Biochemist: This site, on a UspA domain-containing protein from Eggerthellaceae, mixes greasy side chains with charges and an exposed strand edge. How does a binder cover the nonpolar surface while satisfying the polar groups it takes away from water?

The target is: MKYKNILVPYDGSNPSKNALSTALEYVDLGVAGKVTAFFAAPIPQFETQDFLIAEQISGSQPLTPEQTAEMQRRYIEFHREKLAKDLGAVAEEAGNALVIAIGQGKPSKAILEYAHTHHIDLIVMGSRGLSAVAGVLGSVSYAVLRNAECPVMIER

The starting design, an 89-residue minibinder, is: SSKTFSEVLEEAASKKVKVKSELSSEELVDFLMGVLKAVEKFIDEIPDKGSIDVEFDGYEYDIYKDGNRFVVVQTDSDGDVTVVKFEIQ

This is the structural model for those sequences.
């Protein structure tokens, strides 16, 4: 088996769906063992003080560590459920060959960290838009291509 | 048409507003999760430096966007208003 662990950054866009389809074909052909569909959830920063100026609105303070942890947990679960729903029949047909993973933060950093810590041996990802001037990769795809420790396949 | 940032705040200030410190921890987390879900659902419909007013999941949301910064006003069925400002990094 040439690829044991394929990582597919997935946001529900057509390029990411095509990338996932390609990776799952490698599983069907016996070239790959496992595919991870990976979404990097954004990190919201809540500020209430700047716009709670009405006389009945007092100043606010940052979330406590406990509130922040609970928010992170619920937000990850929300994105996991959304990703599972978007995958639908694809996930059912793939069974144990497909894993869903949610990271947090800037997508390129989250993708690279996951790839390192989980020993990903191929990243299959879509490109973002092409300019009329040149075939320019999206910023996430470009950063991953530059910094990955494994082969990267760009699916159009 | 959409409301400016000042118009969103002025409208919220004319209503009974729940501040973060007045909510229980569970209520605050529920509110913030509702806000994040509403923003995600409608983000492609929000003009930059503008707002939309939508009904979602039993609440009315007025969502103002400026780049990666948001001001969201949630109005419940009793007419009570909860306001948050946040950014996505």

Structural biologist: It lays its second helix against the target and pairs its fourth strand with that edge. All structures and outcomes here are computed predictions, with no binding measurements behind them.

Biochemist: How would you characterise binding with the binder change V71T?

Structural biologist: Essentially unchanged in the prediction, so the start remains the running best. Neither valine nor the similarly shaped, more polar threonine makes a lasting target contact from this spot on the third strand.

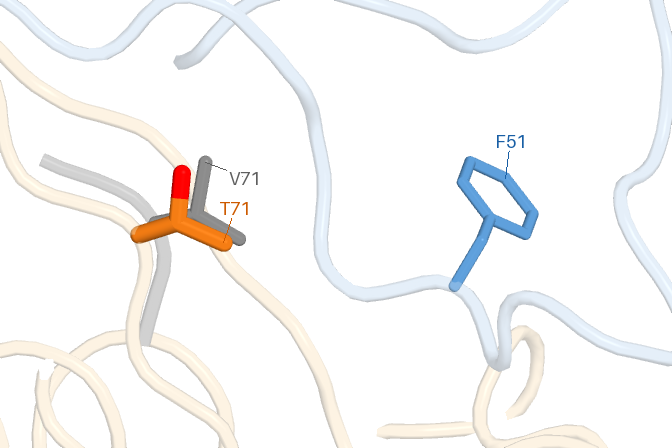
V71T near target Phe51, with the old side chain gray, the new one orange and target residues blue. These views use one predicted model apiece and draw its polar contacts as dashes; a bond that most other predictions lack is treated as absent in the text.

Biochemist: How should K37R rank against the running best?

Structural biologist: About level, as modelled, and it is not kept. On the second helix, lysine and arginine both rest against target Phe78, presumably because each offers a long hydrocarbon stem.

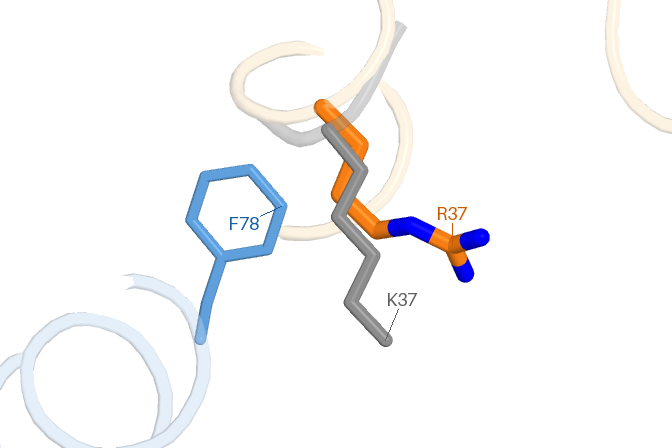
K37R beside target Phe78.

Biochemist: Which direction does binding move with I88F?

Structural biologist: Upward in the prediction, making this the running best. On the fourth strand, binder Ile88 touches target Pro42, while phenylalanine also reaches Pro44. Aromatic faces sit well against proline rings, which may explain the gain. The binder shifts too, and its Glu40 gains contact with target Tyr75 and a hydrogen bond to His79.

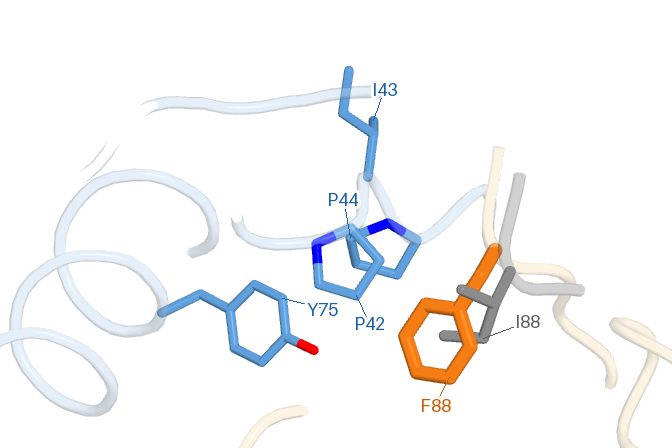
I88F with target Pro42, Ile43, Pro44 and Tyr75.

Biochemist: Does A13L with L32E reduce binding?

Structural biologist: Yes, predicted binding falls sharply. Binder Leu32, on the second helix, nestles among target Phe46, Leu63 and Met71. Glutamate loses Leu63 and puts a charge in oily surroundings, probably at a high cost in lost hydration. The new Leu13 on the first helix reaches target Ile53 and Ala54, but its effect cannot be separated. Both changes are dropped.

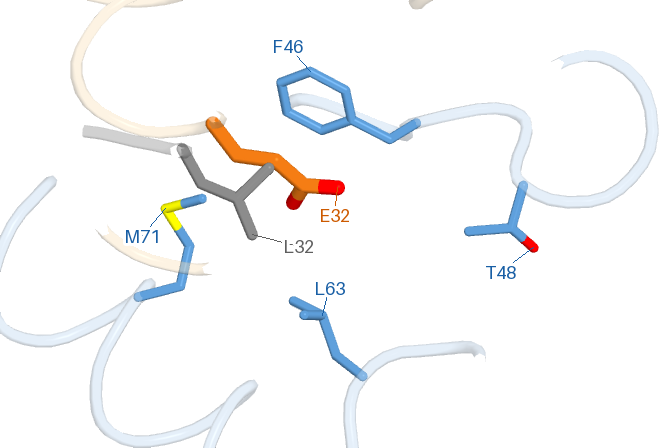
L32E among target Phe46, Thr48, Leu63 and Met71.

Biochemist: Does S25Y with L32I reduce affinity?

Structural biologist: Yes, computed affinity seems to decrease greatly, so neither stays. On the second helix, tyrosine trades Ser25's hydrogen bond to target Gln67 for packing against Gln67 and Glu70. Isoleucine stays nonpolar but branches nearer the backbone, and it too loses target Leu63. Shape may therefore matter at position 32, though tyrosine could share the blame.

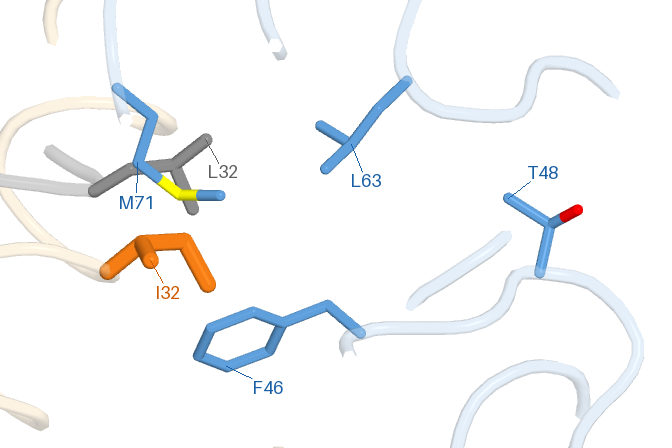
L32I among target Phe46, Thr48, Leu63 and Met71.

Biochemist: By your best estimate, do S25Q, M33I and F86V together strengthen, weaken or preserve binding?

Structural biologist: They weaken it, by this prediction, and are discarded. Binder Gln25 touches target Gln67 without serine's hydrogen bond. Binder Ile33 keeps methionine's partners, target Met71, Arg74 and Tyr75, while Val86 on the fourth strand retains target Phe46 and adds Pro44. The missing bond may contribute, but the contacts single out no culprit.

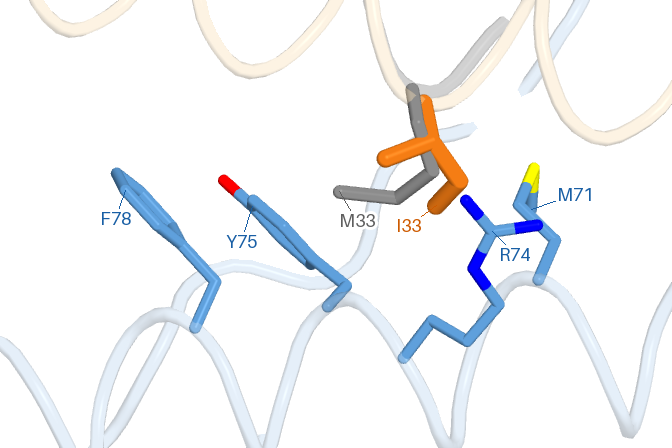
M33I with target Met71, Arg74, Tyr75 and Phe78.

Biochemist: What is the binding outcome of L32F with E87R?

Structural biologist: Impaired binding is predicted, so the running best stands. Binder Arg87 keeps the backbone pairing with target Gln45, adding a further hydrogen bond there and a salt bridge to Glu47. That looks favorable, and binder Phe32 retains leucine's partners, so the contacts alone don't explain the loss. The binder does shift, possibly to accommodate the bulkier ring.

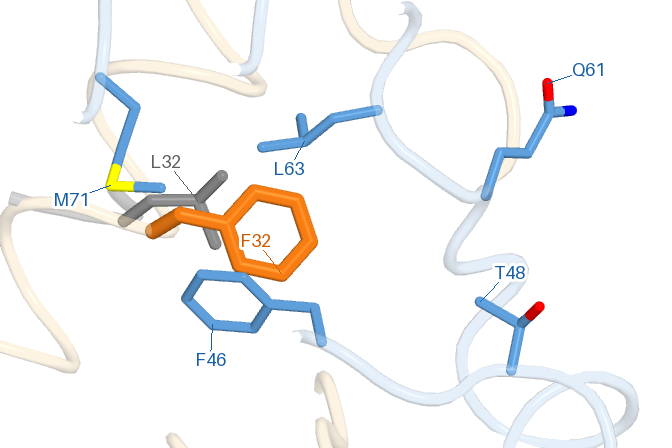
L32F among target Phe46, Thr48, Gln61, Leu63 and Met71.

Biochemist: Where does the L36W candidate rank?

Structural biologist: Far below the running best in predicted binding, and it is set aside. Leu36, on the binder's second helix, fits against target Pro44, Phe46 and Tyr75. Tryptophan loses Phe46, the binder moves, and its Glu40 gives up hydrogen bonds to target Tyr75 and His79. I infer that the indole is too large for this space.

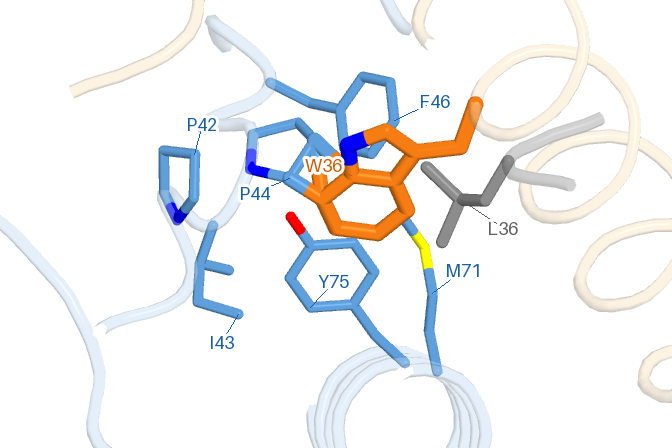
L36W with target Pro44, Phe46, Met71 and Tyr75.

Biochemist: Which way does binding go with V84I and F88I?

Structural biologist: Downward, as computed, so the fourth strand keeps Val84 and Phe88. Binder Ile84 holds on to target Phe46 and adds Ile57, but Ile88 surrenders target Pro44. That reverses a change that helps on its own, making the missing ring the likelier cause.

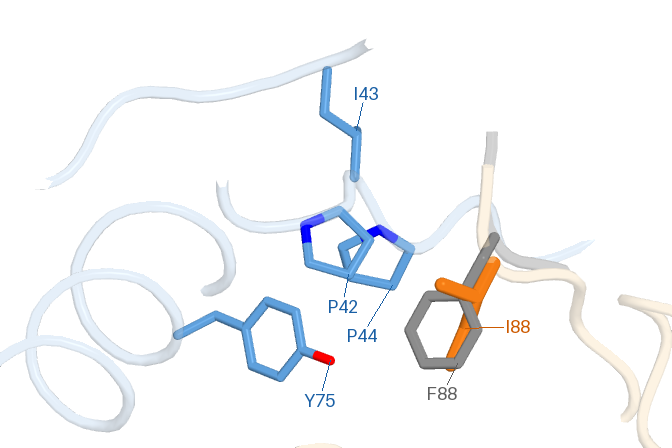
F88I with target Pro42, Ile43, Pro44 and Tyr75.

Biochemist: Does S25Q with F86W reduce binding?

Structural biologist: Yes, it reduces modelled binding, and neither is retained. Glutamine again forfeits the hydrogen bond to target Gln67. Binder Trp86 covers target Pro44 as well as Phe46, but binder Glu40 loses its packing with target Tyr75 and its bond to His79. Either change could be responsible.

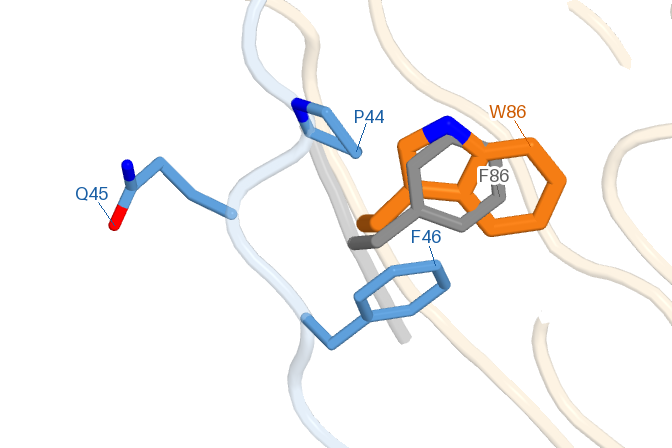
F86W beside target Pro44, Gln45 and Phe46.

Biochemist: Do A12F and V84S lower affinity?

Structural biologist: Yes, expected affinity seems to decrease, so both are left behind. On the first helix, Ala12 only grazes target Leu52, whereas phenylalanine lies against Ile53. Meanwhile, binder Ser84 hardly reaches target Phe46, which valine helps cover. A small hydroxyl side chain is probably a poor partner for that ring, although this candidate doesn't isolate it.

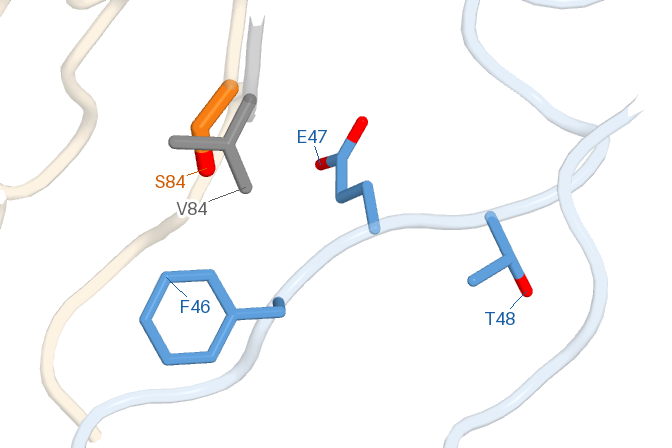
V84S near target Phe46, Glu47 and Thr48.

Biochemist: Would you estimate that K20R with D30K strengthens, weakens or preserves binding?

Structural biologist: It roughly preserves predicted binding, leaving the running best in place. Lys20, in a binder loop, hydrogen-bonds to the target backbone at Gln49 and Pro62, while arginine merely brushes Glu47 and Ser60. On the second helix, Lys30 removes aspartate's salt bridge to target Arg74. These polar links seem dispensable here, perhaps because water replaces them readily.

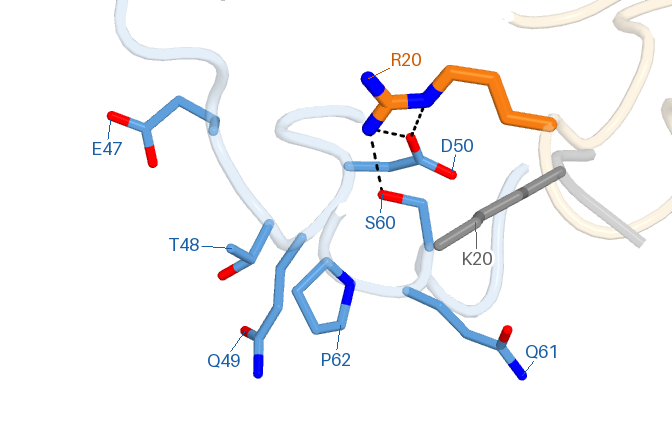
K20R near target Glu47, Gln49, Ser60 and Pro62.

Biochemist: How would you characterise V19L, E40D and E87R together?

Structural biologist: Improved binding is predicted, and all three enter the running best. In the binder loop, Val19's contact with target Asp50 gives way to a glancing one between leucine and Ile57. The shorter Asp40, on the second helix, keeps the salt bridge to target Lys82 and meets Phe78, while losing the bonds to Tyr75 and His79. Binder Arg87 shows only the existing backbone bond to target Gln45. These contacts don't readily account for the gain, and E87R also appears in a losing candidate.

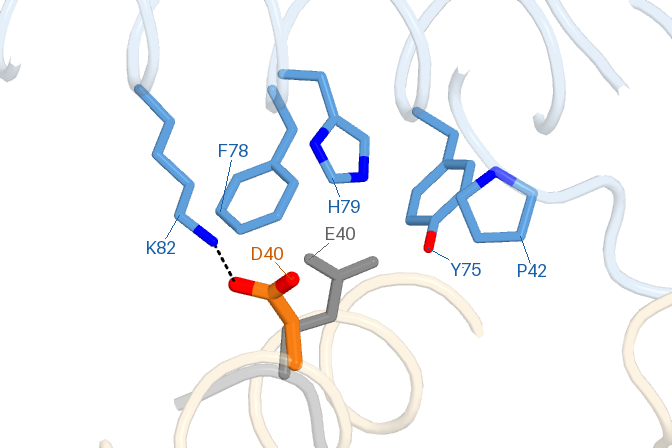
E40D with target Tyr75, Phe78, His79 and Lys82.

Biochemist: How does K85N with R87K rank?

Structural biologist: Above the running best in the prediction, so it takes over. Binder Asn85 gives up lysine's salt bridge to target Glu47 but keeps the backbone pairing, and gains hydrogen bonds to target Thr48, Glu55 and the backbone of Phe51. A short amide that both donates and accepts plausibly suits this polar stretch. Binder Lys87 stays paired with target Gln45 and now leans on it and Thr48. The binder also resettles, bringing its first helix against target Ile53, Ala54 and Ile57. Credit belongs to the pair.

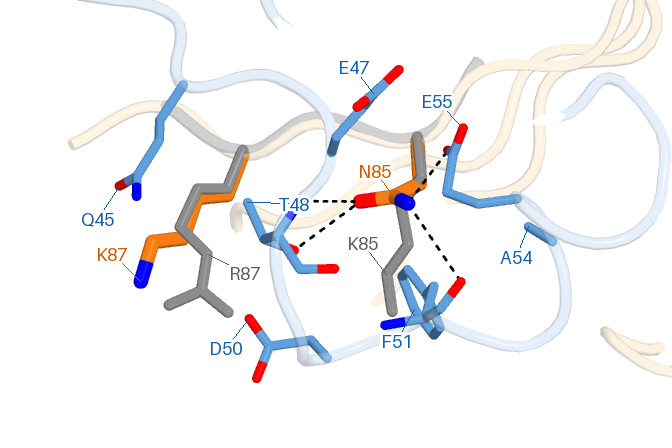
K85N and R87K with target Gln45, Glu47, Thr48, Phe51 and Glu55.

Biochemist: Which direction does binding take with K18Y and L36F?

Structural biologist: Steeply downward, as modelled, and neither is adopted. In the binder loop, Tyr18 loses lysine's backbone hydrogen bond to target Ser58. Binder Phe36 keeps leucine's partners and adds target Met71, but the binder shifts and its first helix loses contacts with target Phe51, Ile53 and Ala54. As with tryptophan, crowding at position 36 is plausible, though the loop change may contribute.

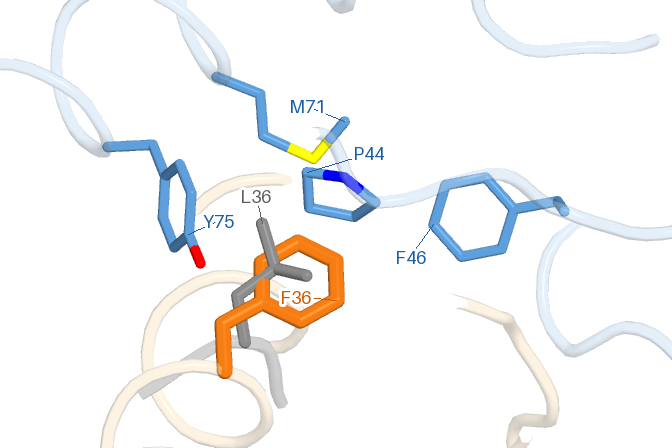
L36F among target Pro44, Phe46, Met71 and Tyr75.

Biochemist: Do V29A, D66I and F88I reduce binding?

Structural biologist: Yes, they are predicted to reduce it, and none is kept. Val29, on the second helix, touches target Gln67, Met71 and Arg74, while alanine reaches only Arg74. On the second strand, Ile66 settles against target Phe51, which aspartate scarcely meets, but binder Ile88 again loses target Pro44. The lost packing apparently outweighs the gain.

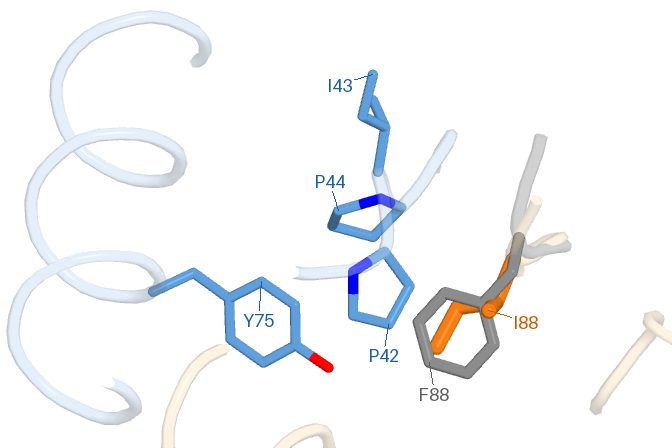
F88I beside target Pro42, Ile43, Pro44 and Tyr75.

Biochemist: Which candidate is best overall?

Structural biologist: The one carrying V19L, E40D, K85N, E87K and I88F relative to the start. Its predicted binding ranks far above the start's, and its interface is modelled with confidence.

Its sequence is: SSKTFSEVLEEAASKKVKLKSELSSEELVDFLMGVLKAVDKFIDEIPDKGSIDVEFDGYEYDIYKDGNRFVVVQTDSDGDVTVVNFKFQ

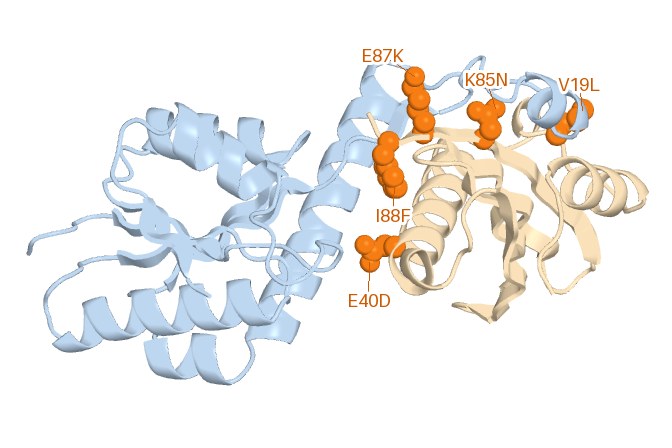
The whole final complex, with the target pale blue, the binder pale orange and side chains that differ from the start as orange spheres.

Biochemist: So what does this target want from a binder?

Structural biologist: The predictions favor a nonpolar helix face, with binder Val29, Leu32, Met33 and Leu36 covering the patch around target Phe46, Met71 and Tyr75. At its ends, they favor Ser25 bonding to target Gln67 and an acid at position 40 facing target Lys82.

Alongside, they favor a strand paired with the target backbone. It carries nonpolar Val84 and Phe86 against target Phe46, an aromatic ring at 88 against target Pro42 and Pro44, and Asn85 with Lys87 along the polar stretch. Of these, only Phe88 has the support of a single change.

The main thing to avoid is disturbing the binder's leucines at 32 and 36. Every candidate with a charge, different branching or a ring at 32, or a ring at 36, has poorer predicted binding, though most carry other changes too. Added contacts alone are a poor guide, since many losing candidates have them.